# Shaping a minibinder for a bacterial lysozyme inhibitor

The target is the inhibitor of vertebrate lysozyme from Methyloceanibacter superfactus. The site combines a helix near its N-terminus, the face of a neighbouring β-sheet and the loops around them.

Target sequence: MLAGETPPEWVTTFGATLDGPPTPTIPVPLDGETYTLGFTCKANDCEANQLYVLFAPQARDAWGMLASPEGISWLGRPNKRIQDAITDALRK

The starting design is a helical minibinder of 89 residues: SRVESIRAMRERFLKRIEPRYGKNIDPDSLKGKMYSRLSDFLKSLESQGFFSMSDEEQERFVEENISPDLLMRILMLMFIFENFMLPPN

Predicted starting complex, target first:
Amino acid sequence: MLAGETPPEWVTTFGATLDGPPTPTIPVPLDGETYTLGFTCKANDCEANQLYVLFAPQARDAWGMLASPEGISWLGRPNKRIQDAITDALRK
Amino acid sequence: SRVESIRAMRERFLKRIEPRYGKNIDPDSLKGKMYSRLSDFLKSLESQGFFSMSDEEQERFVEENISPDLLMRILMLMFIFENFMLPPN
Repeated sequence: MLAGETPPEWVTTFGATLDGPPTPTIPVPLDGETYTLGFTCKANDCEANQLYVLFAPQARDAWGMLASPEGISWLGRPNKRIQDAITDALRK
Repeated sequence: SRVESIRAMRERFLKRIEPRYGKNIDPDSLKGKMYSRLSDFLKSLESQGFFSMSDEEQERFVEENISPDLLMRILMLMFIFENFMLPPN
């Protein structure tokens, strides 16, 4: 989705500094394999600004969900199956 | 495994990122800082001989020296770089 667009500043700041609280991960079973869902968020506004990244085994592929006050943005062009895998993992 | 993720990260960095940004990136920019952090992580592993170790030695090295949190942050950095700083023109 955001290819060619500027990311939110907090996302770029995370990338440049790697600062923030420990990032929990969630195992995501998919097609007989275990994918890994990583998480980070905006310092001091975590509830409204979150980035989830789903990694295929061995990190060979990855897809993202950026949740912001403007809504949800999908990164890496996940198909519906991958999108559902991310959202289902978050619903517990 | 975490070792396999690190190997894949190195391959993609050398194939897609370093050729485009390794000589001409502004080190004071946020993009330059992201590149340097990713590059420095991989160079540190190279300097310690990580990529020449046996599979068993690599697994032990990761367990002893690379926290799961650090590796996840680096993987997320690479994802951000690839999805916001690339598309390839």

All structures and outcomes here are computed by a predictive model, not measured, and real binding may differ. Each step applies one or two substitutions to the incumbent, the best design so far, and only an improvement is carried forward.

## Step 1: E4T

E4T, in the binder's first helix, leaves predicted binding unchanged. The glutamate touches and hydrogen-bonds to target Q58, while threonine keeps only the touch. That bond seems to be worth little, and the starting design stays.

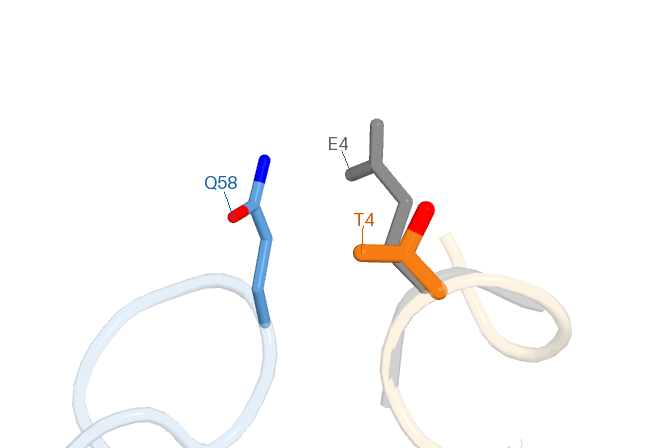
E4T beside target Q58, with the old side chain in gray, the new one in orange and the target's residues in blue. The close-ups each come from a single predicted structure, whose polar contacts are dashed; some don't hold up in repeat predictions, and the text doesn't count them.

## Step 2: K33A

With K33A in helix 2, the design is predicted to bind about as well as the incumbent. Alanine rests against target A16 just as lysine does, so the long chain and its charge appear dispensable.

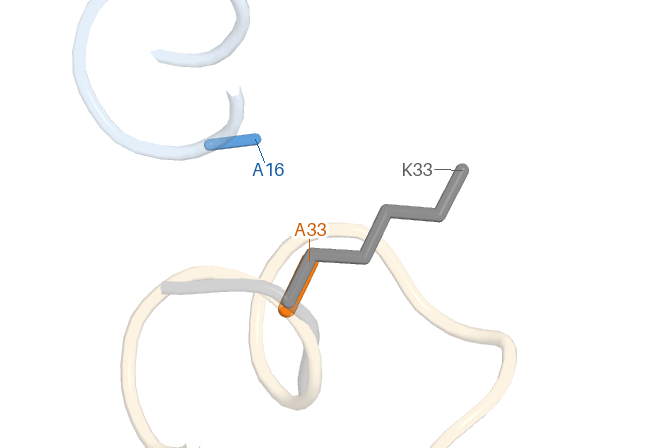
K33A next to target A16.

## Step 3: E11Q and R73Y

Together, E11Q and R73Y are predicted to weaken binding. Binder position 11 has no lasting contact in either form. In helix 4, R73 hydrogen-bonds to the backbone of target L18, G20 and P21. Tyrosine still lies against target F14 and L18 but makes none of those bonds, and binder D69 loses its bonds to target T23.

Arginine can donate to several carbonyls at once, which tyrosine cannot. That is the likely explanation, although R73Y is not tested alone.

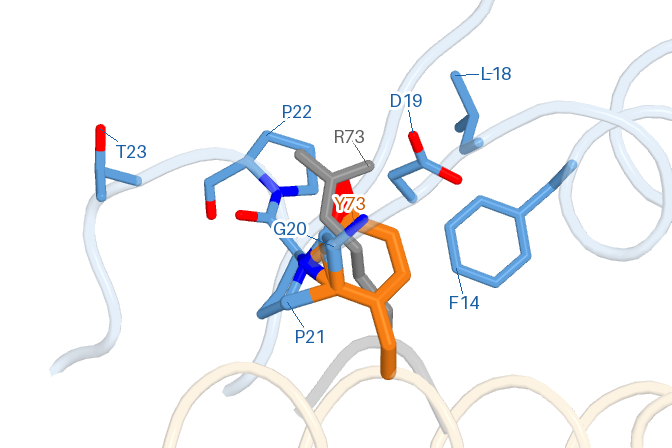
R73Y with target F14 and the loop from L18 to T23.

## Step 4: E4Q and I80M

The variant carrying E4Q and I80M is expected to be a weaker binder. Glutamine preserves the bond to target Q58, and methionine meets the same target residues as isoleucine: V11, F14 and L51. Nearby, binder R73 slips off target L18, and binder M76 off target F14. A flexible methionine may disturb packing that the branched isoleucine supports, but the contacts do not settle the cause.

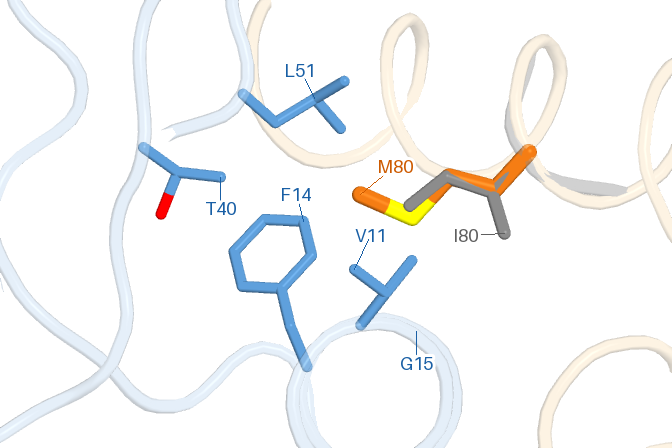
I80M among target V11, F14, G15, T40 and L51.

## Step 5: F79I

Predicted binding is sharply reduced by F79I. From helix 4, the phenylalanine ring covers target V53, A62, W63, G64 and L75 on the sheet. Isoleucine keeps the first two and picks up target F55, but loses the rest. Binder M76 also loses some packing, and binder R12 its bond to the backbone of target A59. This patch seems to need a broad, flat side chain.

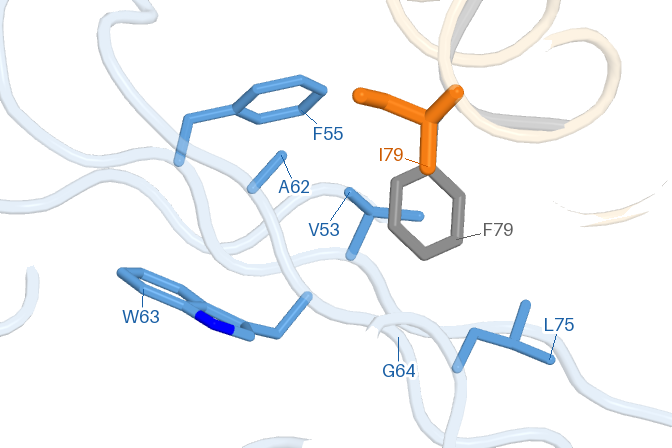
F79I against target V53, F55, A62, W63, G64 and L75.

## Step 6: M76K

M76K comes out level with the incumbent by the score. The methionine lies in the middle of the interface, against target F14, G38, F39, T40, L51, V53 and F55. Lysine gives up much of that packing but hydrogen-bonds to target T23 and the backbone of F39, while binder D69 loses its own bonds to T23. The new polar contacts may offset the losses. Methionine stays.

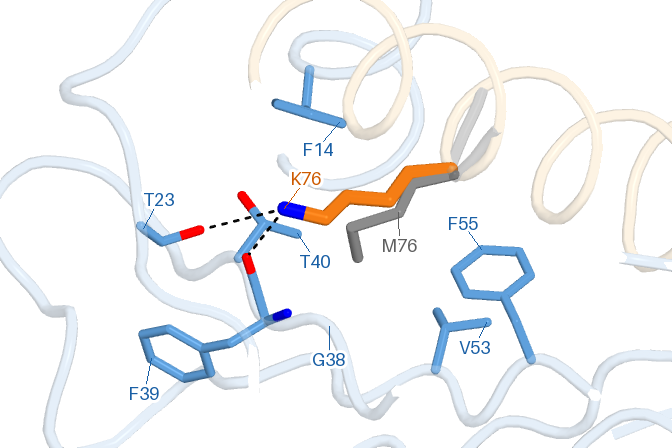
M76K with target F14, T23, G38, F39, T40, V53 and F55.

## Step 7: S5V and F79L

Combining S5V with F79L gives a design predicted to bind far worse. Valine adds contact with target Q58 and A59, whereas leucine falls short of target G64 and L75. Binder R12 and M76 suffer the same losses as in step 5. S5V cannot be ruled out, but the repeated pattern suggests that an aliphatic side chain is a poor replacement for the ring.

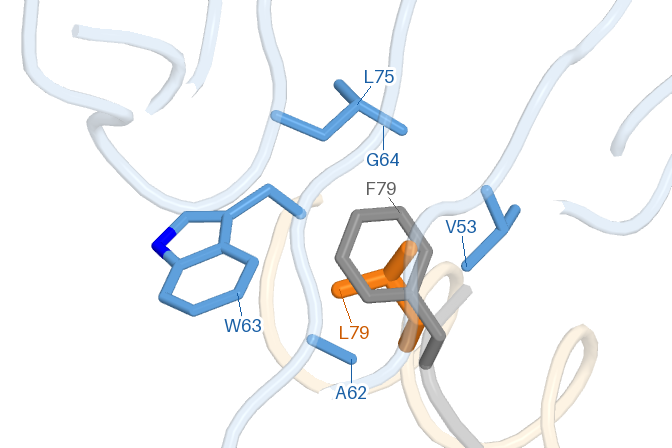
F79L against target V53, A62, W63, G64 and L75.

## Step 8: D69N and M72H

D69N and M72H, both in helix 4, are predicted to weaken binding greatly. Asparagine keeps the bond to the backbone of target T23 but loses the one to its side chain. Histidine touches target T25, G38 and F55, as methionine does, yet a rigid polar ring may suit that surface less well. Either substitution could be responsible.

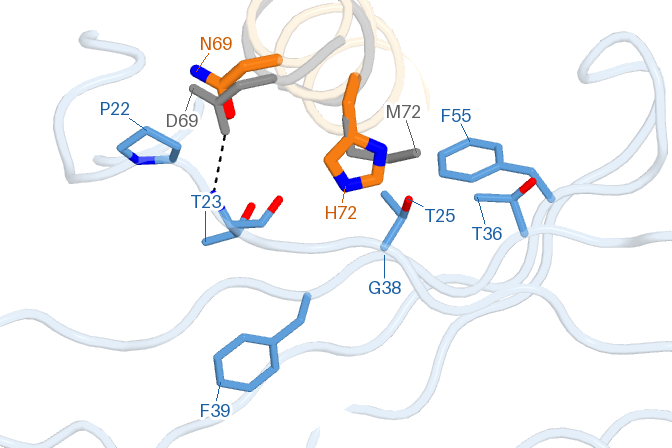
M72H and D69N near target P22, T23, T25, G38 and F55.

## Step 9: R37N

R37N, in helix 2, is predicted to strengthen binding. Arginine bonds to the backbone of target A16 and leans on target T17 and L18. Asparagine bonds to the backbone of both G15 and A16 while still touching L18. Carbonyls at the end of a helix often lack partners, and the short amide seems well placed to supply them. This design becomes the incumbent.

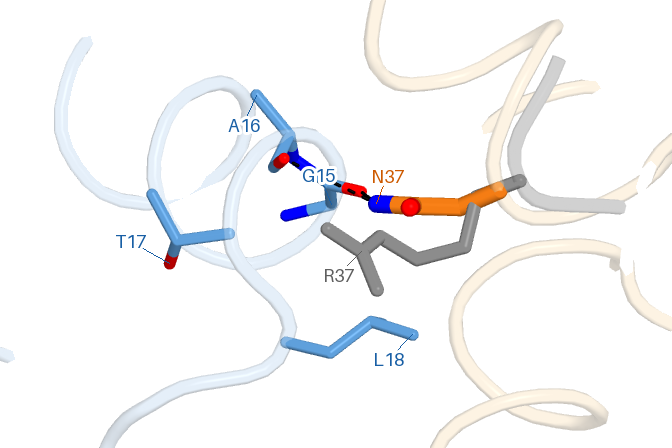
R37N beside target G15, A16, T17 and L18.

## Step 10: S1G

Predicted binding is unchanged by S1G. The binder's first residue only grazes target Q58 in either form. Binder E4 loses its hydrogen bond to Q58, again at no apparent cost.

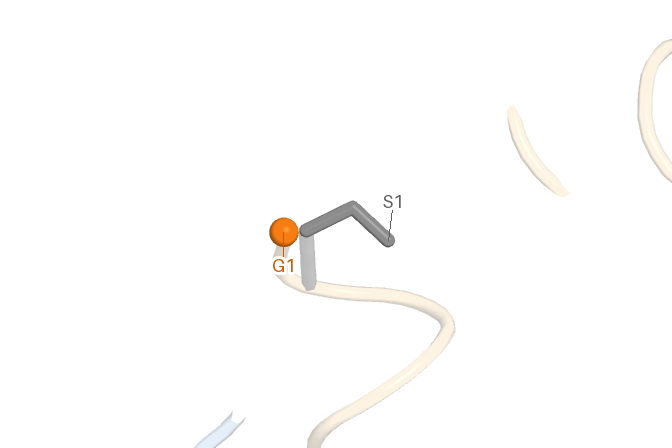
S1G, with no target residue near enough to be drawn.

## Step 11: L30F and M34E

The pair L30F and M34E is far inferior by the score. In the incumbent, both residues lie on the target helix at T12 and A16, with binder M34 also reaching target G15. Neither replacement holds a steady contact, and the binder shifts on the target. A bulky ring may not fit here, or a carboxylate may resist burial; this step cannot separate the two.

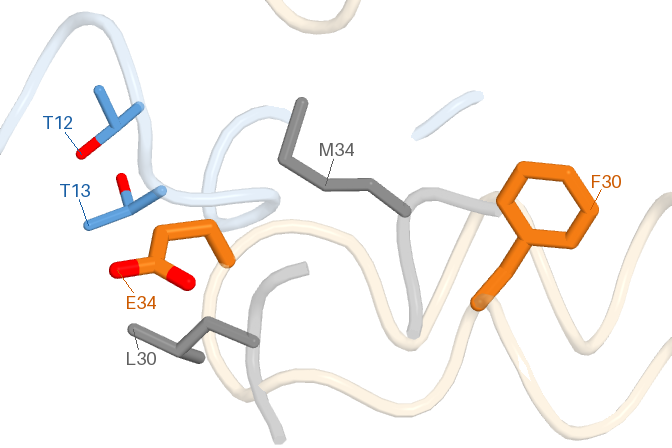
M34E and L30F near target T12 and T13, with the old binder overlaid on the new pose.

## Step 12: M76L

With M76L, the design is expected to be a stronger binder. Leucine retains target F14, T40, V53 and F55 and lets go of G38, F39 and L51. The contacts alone do not explain the gain, though a less flexible side chain may fill the central space at a lower cost in freedom of motion. M76L joins R37N in the incumbent.

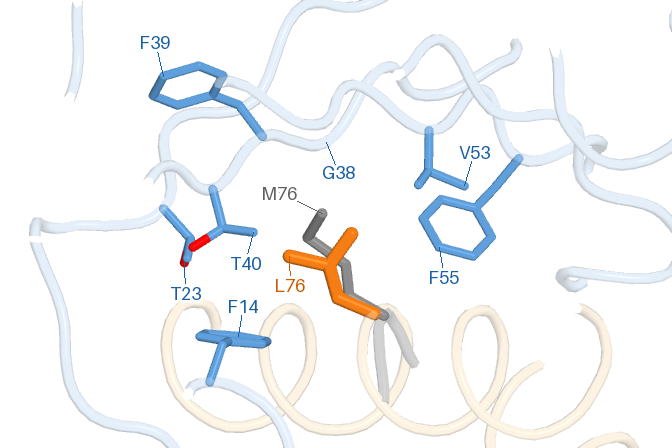
M76L with target F14, T23, G38, F39, T40, V53 and F55.

## Step 13: M34K and L75F

Making M34K and L75F in the binder greatly reduces predicted binding. Phenylalanine keeps target F55 and adds A59. Lysine keeps only target A16, and its binder neighbours L30 and K33 lose contact with target T12 and A16, respectively. As in step 11, a charge at position 34 accompanies a loosened helix 2, although a second substitution clouds both results.

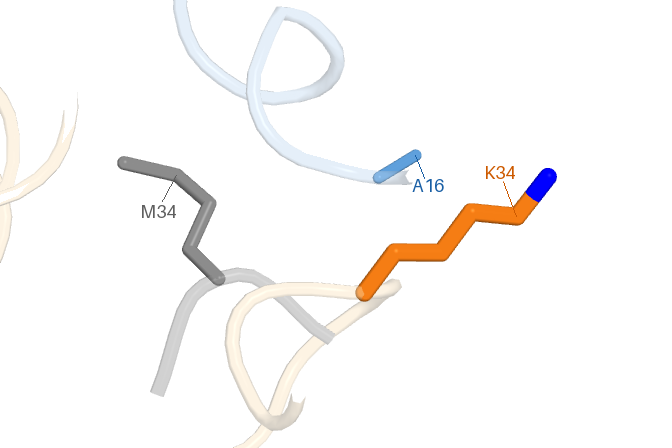
M34K beside target A16, with the old binder overlaid on the new pose.

## Step 14: S44R

S44R makes no appreciable difference to predicted binding. This helix 2 position has no persistent contact with the target as either serine or arginine, and the incumbent keeps serine.

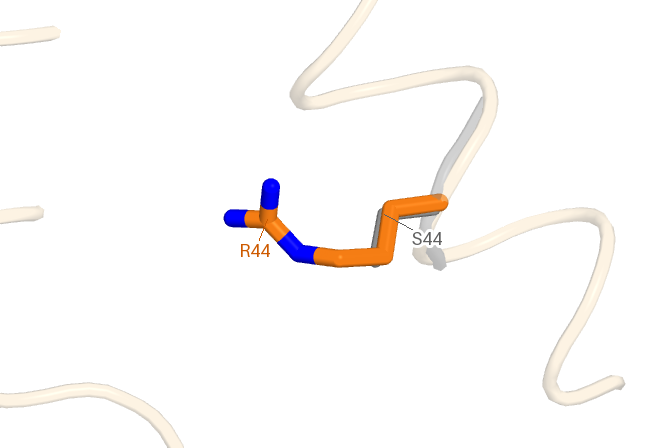
S44R, with no target residue within drawing range.

## Step 15: N37S

The N37S variant is predicted to bind much worse. Serine only brushes target G15, A16 and L18, and the asparagine's bonds to the backbone disappear. Its hydroxyl probably cannot reach the carbonyls. With no other contact changing, this is good evidence that the modelled interface depends on position 37.

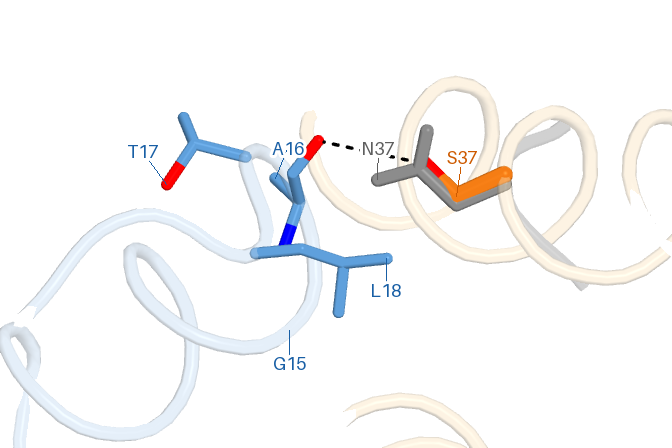
N37S beside target G15, A16, T17 and L18.

## Step 16: K33L and M85A

K33L with M85A is inferior to the incumbent by the score. Leucine maintains the contact with target A16. Alanine gives up the methionine's faint touch on target P7, and binder P88 parts from target A3. The binder's C-terminal end may therefore contribute, but the changes are small and the leucine could also be at fault.

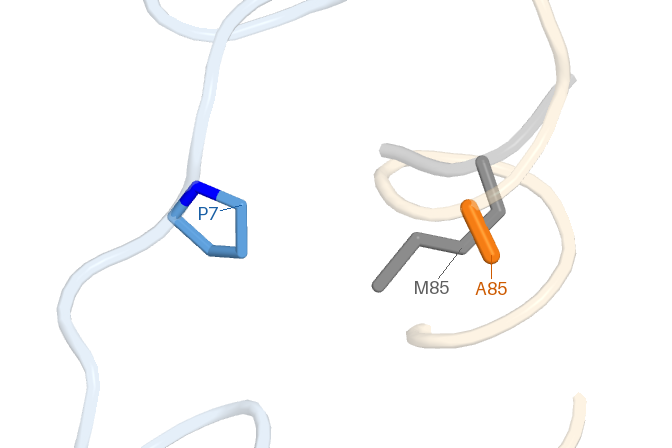
M85A near target P7.

## Step 17: E4G and A8T

Predicted binding is improved by E4G and A8T, both in helix 1. Glycine drops the bond to the side chain of target Q58, while threonine bonds to that residue's backbone, which alanine's methyl group cannot do. Binder S5 settles against Q58, binder R12 moves its bond from the backbone of target A59 to that of R60, and binder F84 gains target L2. The threonine's bond is a plausible cause, but neither substitution is tested alone. Both are kept.

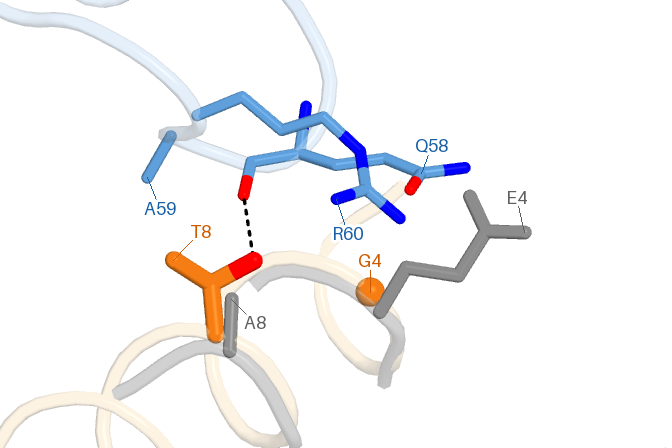
A8T and E4G along target Q58, A59 and R60.

## The final design

The best design carries E4G, A8T, R37N and M76L. It is predicted to bind far better than the start, and its interface is modelled with confidence.

Final sequence: SRVGSIRTMRERFLKRIEPRYGKNIDPDSLKGKMYSNLSDFLKSLESQGFFSMSDEEQERFVEENISPDLLMRILLLMFIFENFMLPPN

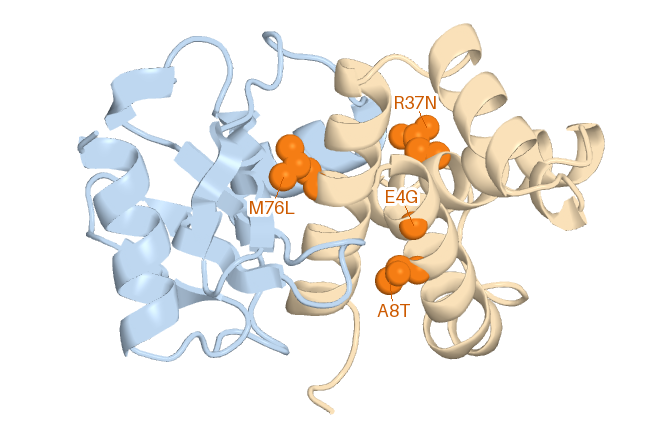
The final complex, with the target in pale blue, the binder in pale orange and the side chains that differ from the start as orange spheres.

## What this target wants

The predictions favor a hydrophobic face on binder helix 4, laid across the target's sheet and adjoining helix. It has an aromatic ring at 79 and leucine at 76, with M72 and I80 supported less directly by paired substitutions. On helix 2, nonpolar L30 and M34 cover the target helix.

Around this core, they favor side chains that reach the target's backbone: asparagine at binder position 37 for target G15 and A16, arginine at 73 for the target loop from L18 to P21, and probably aspartate at 69 for target T23 and threonine at 8 for target Q58.

The clearest things to avoid are a smaller aliphatic residue at binder position 79 and a side chain too short to bond at 37. Paired substitutions also argue against a charge at 34, tyrosine at 73, and histidine at 72 together with asparagine at 69. Binder positions 1, 4 and 44 appear more forgiving, and 33 accepts alanine.